# Reading a Nanobody Interface, One Mutation at a Time

The target is an Smr domain-containing protein from Clostridia; the sequence shown may be only one domain of it.

Target sequence: MNAGIWELDLHGKNVLQAKQEVDAALKKADSSVYRLRIIHGFHGGTGIRSMLQEEYSYGREPKVKRIQGGVNPGITELVLRDY

The binder is a nanobody, a single antibody domain that reaches its target mainly through three loops: CDR1, CDR2 and CDR3.

Starting binder sequence: QVQLAESGGGLVQPGGSLRLSCSASGGAVITSPMGWYRQAPGKQRELVASIGNIVDDTTNYADSVKGRFTISRDNVEKRVYLEMNNLKPEDTAVYYCNAKYRGEDYWGQGTQVTVSS

The two are predicted to dock like this:
């Protein structure tokens, strides 16, 4: 059902670790992966969410077509392919 | 819904080999940390091997299986494998696939491995 979606659970990771894992996922994802779903939480701060907005919005990473919120504020989605 | 299903167990002679397979369906569970556990009669379930998430392929093994067992992941087929070589009678157990997905542990039904003459 969700064949084109990869999930990364980055709960409890610091911002540097989170960026490293997201970048590694982007490097590893082939054309069959259309969305990278990041589970980061929002308790105690929004460091990972803020980093995702800063690093992957507005074409700053060419593989990411846009960034959007997930089903709750602790989830962010990186859209890799648009329909 | 997440489903894990093990296969490849059976009866084998000491020194033999088996390859266990775990199919991981539902959600994006294949991208999560996964592992193999085993439980022999009268004993607690113990970790045999683990592999990190889709981008961190760090593997860990119980001391009793190091050098004999290998865990691997196939993202395309949505499977995790346990290659078991040089099997010993003390490896006899039910082997369970595990995934740590969205803060929850998921388990398969188990597959029996019996190492006996």
């Amino acid at each position: 059902m969700n064949a084109g979606i990869w999930e990364l659970d980055l709960h409890g990771k610091n911002v540097l670790q989170a960026k490293q894992e997201v970048d590694a996922a982007l490097k590893k994802a082939d054309s069959s992966v259309y969305r990278l779903r990041i589970i980061h939480g929002f308790h105690g701060g929004t460091g990972i969410r803020s980093m995702l907005q800063e690093e992957y919005s507005y074409g700053r990473e060419p593989k990411v077509k846009r960034i959007q919120g997930g089903v709750n504020p602790g989830i962010t989605e990186l859209v890799l392919r648009d329909y | 819904q997440v489903q894990l299903a093990e296969s490849g167990g059976g009866l084998v002679q000491p020194g033999g080999s088996l390859r266990l397979s775990c199919s991981a369906s539902g959600g994006a569970v294949i991208t999560s940390p996964m592992g193999w556990y085993r439980q022999a009669p009268g004993k607690q379930r113990e970790l045999v091997a683990s592999i990190g998430n889709i981008v961190d392929d760090t593997t860990n093994y119980a001391d009793s299986v190091k050098g004999r067992f290998t865990i691997s992941r196939d993202n395309v087929e949505k499977r995790v494998y346990l290659e078991m070589n040089n099997l010993k009678p003390e490896d006899t157990a039910v082997y369970y696939c595990n995934a740590k997905y969205r803060g929850e542990d998921y388990w398969g039904q188990g597959t029996q491995v019996t190492v006996s003459s």

Residues are numbered sequentially along each chain, not by an antibody scheme.

The site on the target combines strand residues W6, E7, L8 and I39 with a helix carrying E21, A24, A25 and K28. It is a mixed surface: greasy patches, acidic E7 and E21, and basic K28. In the starting model, binder residues A28 and T31 (CDR1) and I54 (CDR2) pack on W6, V55 (CDR2) lies against the helix and L8, and Y101 and R102 (CDR3) engage E7.

Every structure and binding effect below is computed; plausible as they are, none has been measured.

Each variant is built on the working design, the best so far. Its mutations are kept only if the variant is predicted to do better. Try answering each question before reading on.

## V55G with R102S

V55 sits in CDR2 and R102 in CDR3. Is V55G, made together with R102S, likely to strengthen binding?

Prediction: Yes, likely. Both mutations are carried forward. V55 packs on target L8, E21, A24 and A25, whereas G55 only grazes the helix and L8. R102 forms a salt bridge with E7, but also sits near the like charge of R37; S102 has no steady contact. Nearby, N53 gains packing on L8 and I54 on K28. Relief from the R37 repulsion may help, but the pair cannot be separated.

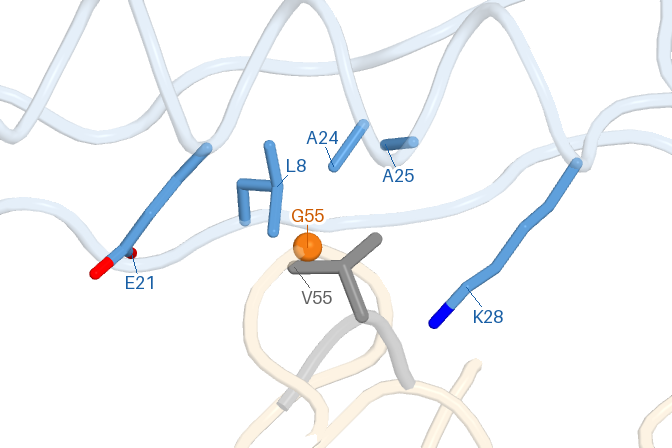
Close-up of V55G, with the old side chain in gray, the new one in orange and target residues L8, E21, A24, A25 and K28 in blue. Here and below, any dashes link polar atoms that lie close in one sampled model; the description keeps to bonds found in a majority of the models.

## D56L

Position 56 is also in CDR2. Is the D56L variant a stronger binder than the working design?

Prediction: Yes, much stronger. D56L joins the working design. D56 packs on E21 of the target, an uncomfortable pairing of two negative charges. L56 packs on Q20, E21 and A24 instead. Removing the repulsion and adding a greasy side chain probably both help. The neighbors shift too: P33 and N53 now pack on D9, and N53's side chain hydrogen-bonds to the D9 backbone, while Y101 loses a hydrogen bond to E7 and I54 loses one to K28.

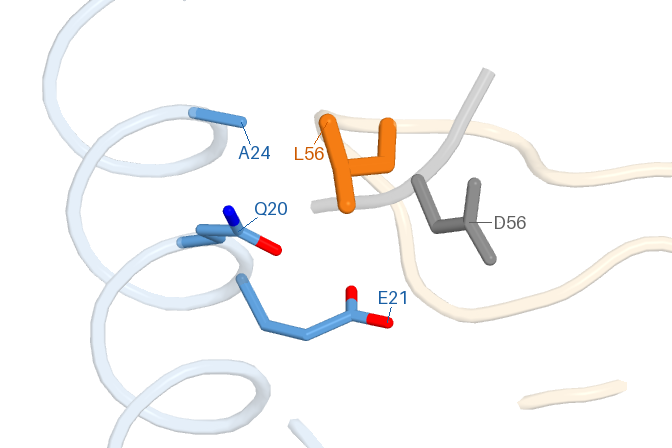
Close-up of D56L, with target residues Q20, E21 and A24.

## T31W with L56N

This variant changes CDR1 and CDR2 at once. How is the thermodynamic favourability of binding affected by T31W plus L56N?

Prediction: It goes down, by a large margin. In the working design, T31 packs on target W6 and its side chain hydrogen-bonds to the backbone of E7, while L56 covers Q20, E21 and A24. With both changed, the model finds no dependable placement for the binder. Tryptophan is far bulkier than threonine and asparagine is more polar than leucine, so either could be at fault.

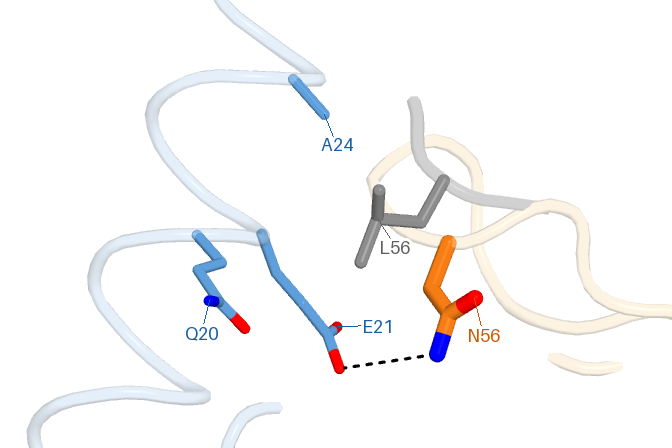
Close-up of L56N, with target residues Q20, E21 and A24.

## A28I

A28 is a small residue in CDR1. Is A28I likely to strengthen binding?

Prediction: No, it probably weakens it, and severely. A28 packs on target W6. I28 reaches more of the target, packing on N2, I5, W6 and E7. The contacts therefore do not explain the result; if anything, they point the other way. It is a useful warning that a longer contact list need not mean a better predicted binder.

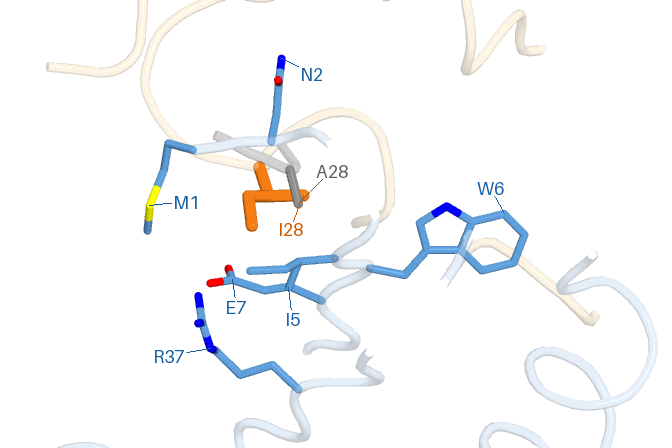
Close-up of A28I, with target residues M1, N2, I5, W6, E7 and R37.

## S32D

S32 is another CDR1 residue. Is the S32D variant a stronger binder than the working design?

Prediction: No, much weaker. S32 makes only slight contact with target E7, and with D32 the predicted complex is no longer reliable. A likely reason is charge: aspartate brings a second negative group close to the glutamate.

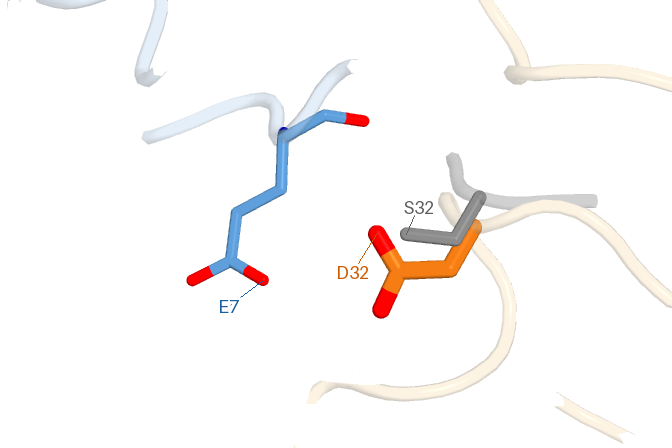
Close-up of S32D, with target residue E7.

## N53E with L56R

Both positions lie in CDR2. How is the thermodynamic favourability of binding affected by N53E plus L56R?

Prediction: It goes down sharply. N53 packs on target L8 and D9, and its side chain hydrogen-bonds to E21 and to the D9 backbone. L56 packs on Q20, E21 and A24. None of this can be trusted to survive in the variant. E53 would put negative charge near D9 and E21, which may hurt. R56 could in principle attract E21, but that does not rescue the pair.

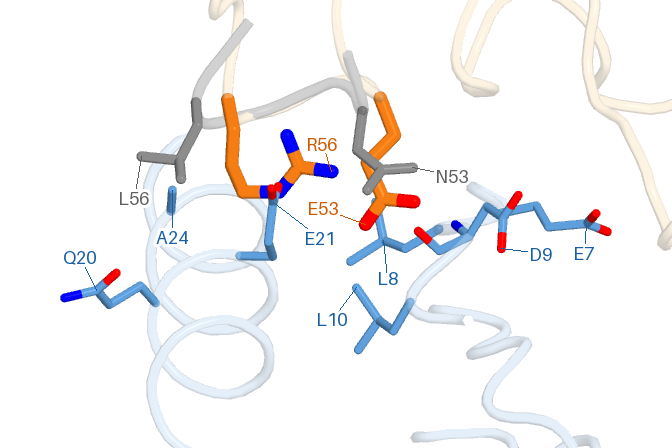
Close-up of N53E and L56R, laid onto the earlier design's pose, with target residues E7, L8, D9, L10, Q20, E21 and A24.

## N53G

Here N53 changes alone. Is N53G likely to strengthen binding?

Prediction: No, it probably weakens it a great deal. Glycine has no side chain with which to make N53's hydrogen bonds to E21 and the D9 backbone, or its packing on L8 and D9. The modelled interface becomes uncertain. Because this is a single mutation, the predicted loss belongs to position 53 itself.

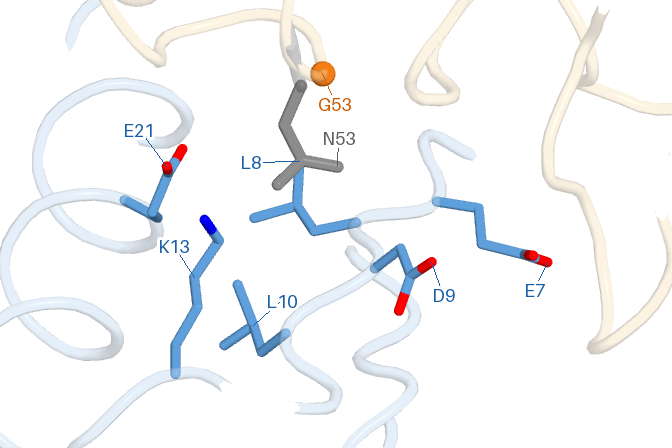
Close-up of N53G, laid onto the earlier design's pose, with target residues E7, L8, D9, L10, K13 and E21.

## N53E with Y101H

Glutamate returns at position 53, now with a change in CDR3. Is the N53E, Y101H variant a stronger binder than the working design?

Prediction: No, much weaker. N53 has the same role as before, and Y101 packs on target E7. Neither replacement settles into a trustworthy position. The acidic surroundings of E53 are again a plausible problem, but Y101H may contribute.

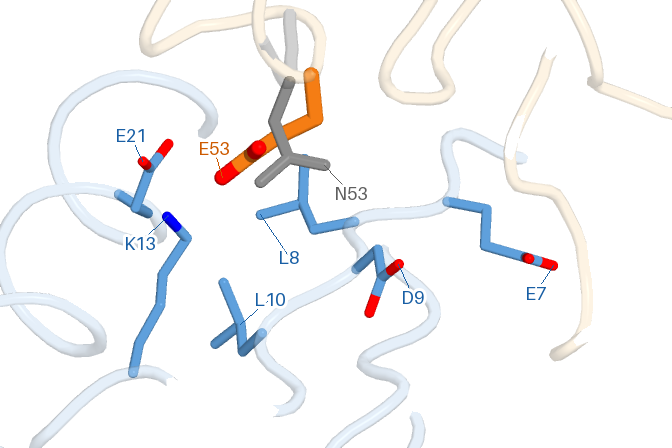
Close-up of N53E, laid onto the earlier design's pose, with target residues E7, L8, D9, L10, K13 and E21.

## L56Y with Y101F

One aromatic ring arrives in CDR2, and another loses its hydroxyl in CDR3. How is the thermodynamic favourability of binding affected by L56Y plus Y101F?

Prediction: It goes down, and far. L56 packs on target Q20, E21 and A24, and Y101 on E7; neither contact is reliably kept. Tyrosine is larger and more polar than leucine, so it may fit poorly against this part of the helix, though the pair leaves the blame unassigned.

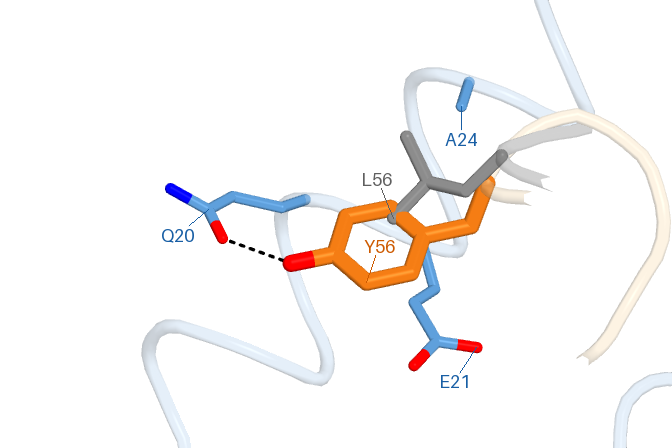
Close-up of L56Y, with target residues Q20, E21 and A24.

## P33K with Y101M

P33 belongs to CDR1 and Y101 to CDR3. Is P33K, combined with Y101M, likely to strengthen binding?

Prediction: No, it probably weakens it. P33 packs on target D9, but K33 finds no steady contact, despite carrying the opposite charge. M101 still packs on E7 and adds I39. Elsewhere, N53 stops packing on D9, and S102 loses its side-chain hydrogen bond to E7 while its backbone hydrogen bond moves from E7 to D9. Those losses may outweigh the gains.

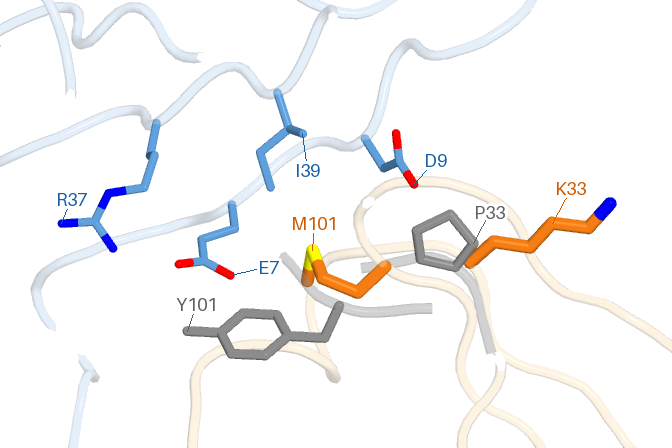
Close-up of Y101M and P33K, with target residues E7, D9, R37 and I39.

## D57A with Y101F

D57 is a charged CDR2 residue. Is the D57A, Y101F variant a stronger binder than the working design?

Prediction: No, weaker. D57 forms a salt bridge with target K28, and A57 makes no steady contact. F101 still packs on E7, as Y101 does. The lost charge pairing is the likelier cause, though Y101F is not tested alone.

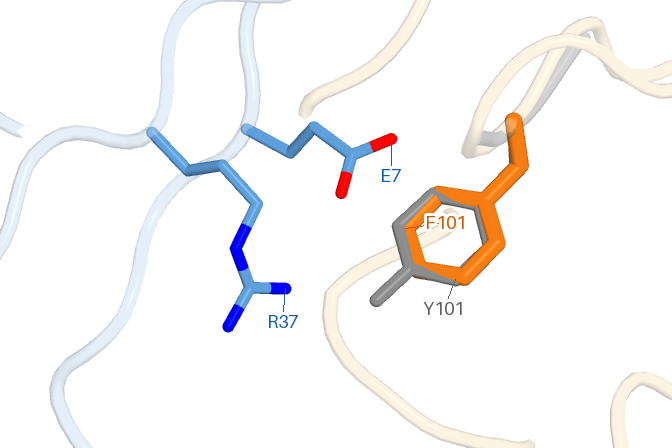
Close-up of Y101F, with target residues E7 and R37.

## S32N with L56P

CDR1 and CDR2 change together again. How is the thermodynamic favourability of binding affected by S32N plus L56P?

Prediction: It goes down heavily. S32 only brushes target E7, whereas L56 packs on Q20, E21 and A24. The variant gives no firm picture of either replacement. Proline is rigid and shorter than leucine, so it may cover the helix less well, but S32N could also matter.

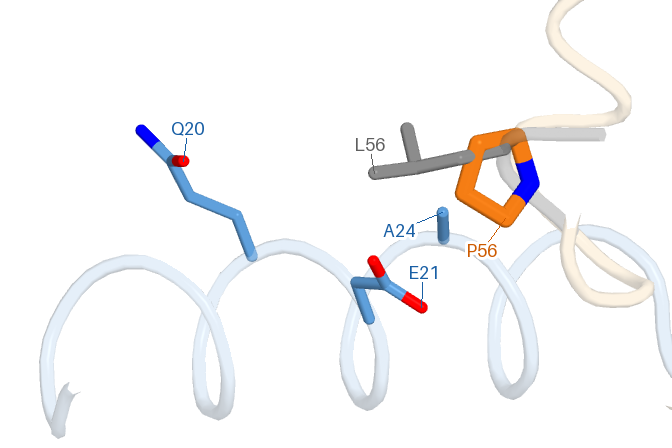
Close-up of L56P, with target residues Q20, E21 and A24.

## G55E with S102K

Each mutation adds a long, charged side chain. Is G55E, paired with S102K, likely to strengthen binding?

Prediction: No, it probably weakens it strongly. G55 lies lightly against target A24, A25 and K28. S102 hydrogen-bonds to E7 through both its backbone and its side chain. The altered complex is not modelled with any certainty. K102 might have attracted E7, so the bulk of E55, or its charge near E21, is one possible culprit.

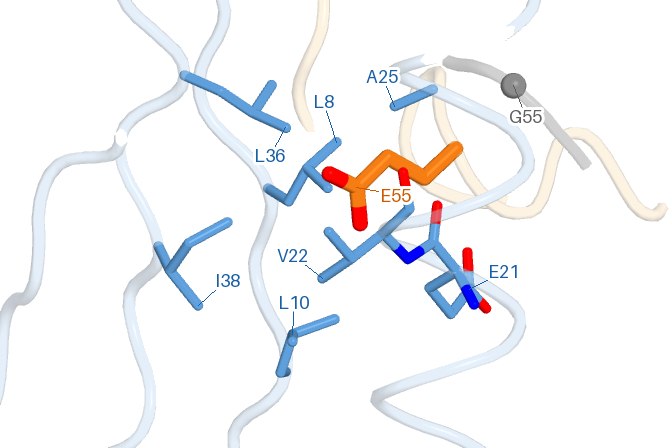
Close-up of G55E, laid onto the earlier design's pose, with target residues L8, L10, E21, V22, A25, L36 and I38.

## G27N with Y101D

G27 is in CDR1. Is the G27N, Y101D variant a stronger binder than the working design?

Prediction: No, much weaker. G27 has no steady contact with the target, while Y101 packs on E7. The variant yields no dependable interface. D101 would replace an aromatic ring with a negative charge beside E7, a plausible source of repulsion, though G27N is not ruled out.

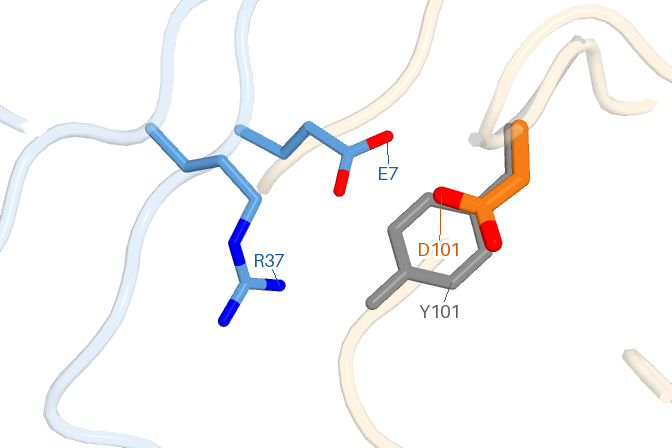
Close-up of Y101D, laid onto the earlier design's pose, with target residues E7 and R37.

## V29L with S32G

Both mutations are in CDR1. How is the thermodynamic favourability of binding affected by V29L plus S32G?

Prediction: It goes up. V29L and S32G are both carried forward. The direct changes are small: V29 has no steady contact and L29 just grazes target W6, while position 32 touches E7 only lightly before and after. A28 gains packing on M1, and N53 gives up its packing on D9. These contacts do not clearly account for the improvement.

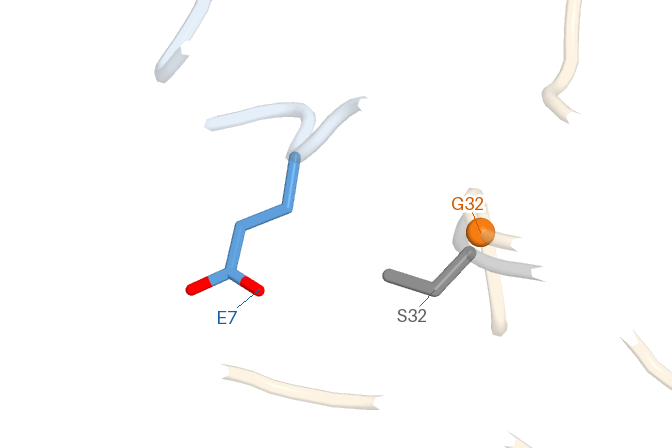
Close-up of S32G, with target residue E7.

## T31H with N53K

Two hydrogen-bonding residues change here. Is T31H, together with N53K, likely to strengthen binding?

Prediction: No, it probably weakens it badly. T31 packs on target W6 and its side chain hydrogen-bonds to the E7 backbone; N53 packs on L8 and bonds likewise to the D9 backbone. Neither set of contacts is dependably reproduced. K53 carries a charge opposite to that of nearby D9, so simple attraction does not seem able to replace what asparagine does.

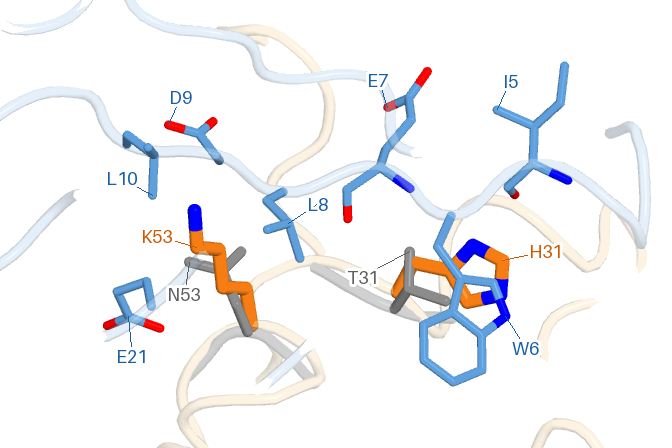
Close-up of N53K and T31H, laid onto the earlier design's pose, with target residues I5, W6, E7, L8, D9, L10 and E21.

## L56N with S102G

Asparagine returns at position 56 with a new partner in CDR3. Is the L56N, S102G variant a stronger binder than the working design?

Prediction: No, much weaker. N56 hydrogen-bonds to target E21 and packs on it, but no longer packs on Q20 or A24 as L56 does. G102 keeps the backbone hydrogen bond to E7 and loses the side-chain one. A28 also stops packing on M1. The new polar contact probably does not repay these losses, whose shares remain unknown.

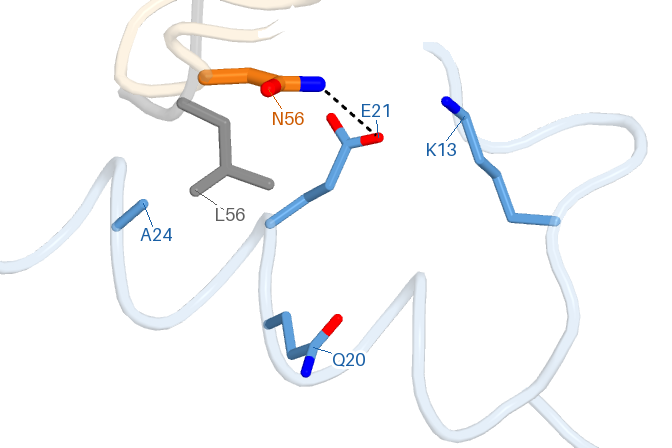
Close-up of L56N, with target residues K13, Q20, E21 and A24.

## G55F

Position 55 now changes by itself. How is the thermodynamic favourability of binding affected by G55F?

Prediction: It goes down dramatically. G55 rests lightly against target A24, A25 and K28. With F55, the model offers no reliable interface. Phenylalanine is very large beside glycine, so crowding is a reasonable inference.

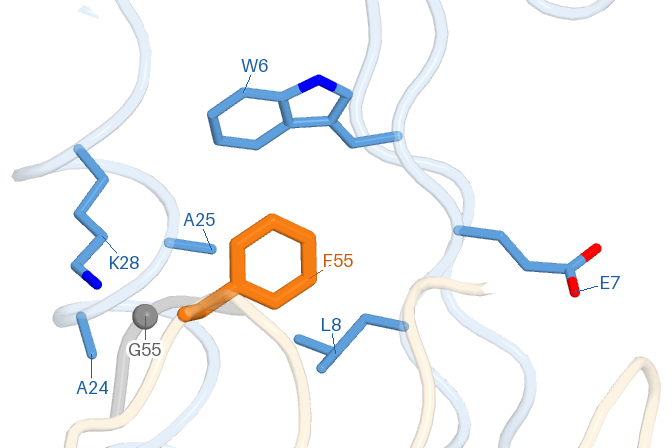
Close-up of G55F, with target residues W6, E7, L8, A24, A25 and K28.

## The best design overall

The best design is the one that carries V55G, R102S, D56L, V29L and S32G. It is predicted to bind far better than the starting design.

Final binder sequence: QVQLAESGGGLVQPGGSLRLSCSASGGALITGPMGWYRQAPGKQRELVASIGNIGLDTTNYADSVKGRFTISRDNVEKRVYLEMNNLKPEDTAVYYCNAKYSGEDYWGQGTQVTVSS

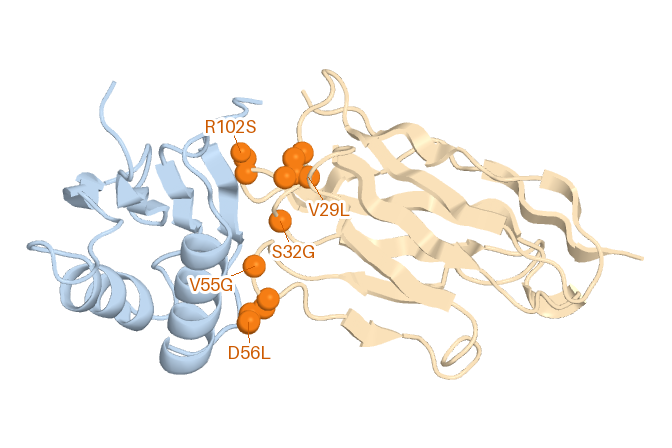
The whole final complex, with the target in pale blue, the binder in pale orange and the side chains that differ from the start as orange spheres.

## What this target wants from a binder

The predictions favor a greasy, medium-sized side chain at binder position 56. L56 covers Q20, E21 and A24 on the target helix, and replacing D56 with it is a large gain on its own. Asparagine, arginine, tyrosine and proline all fare much worse there, though always alongside another mutation.

Position 53 favors asparagine, which packs on L8 and hydrogen-bonds to the D9 backbone. Glycine alone is much worse; glutamate and lysine also fail, but only in pairs. Next door, position 55 favors glycine. Phenylalanine alone is a large setback, and glutamate fails in a pair, so bulk is best avoided there.

D57 offers a negative charge to K28, and its removal coincides with a loss. I54 packs on W6 and K28 in the final model, but is never varied.

In CDR1, small residues look favored. A28 packs on M1, and isoleucine in its place is much worse despite wider contact. T31 serves W6 and the E7 backbone; tryptophan and histidine both fail there, in pairs. G32 belongs to an improved pair, while aspartate at that position, facing E7, is a clear hazard. P33 packs on D9, and lysine is no improvement in the one pair that tries it.

In CDR3, Y101 packs on M1 and E7, and every variant that replaces it does worse, always with a second mutation present. S102 hydrogen-bonds to E7 through backbone and side chain; lysine and glycine there both appear in losing pairs.

Overall, the predictions favor leucine against the helix, small residues where the fit is close, and hydrogen-bonding side chains along the strand. They count against extra negative charge near E7, D9 and E21, and against judging a mutation by its number of contacts alone.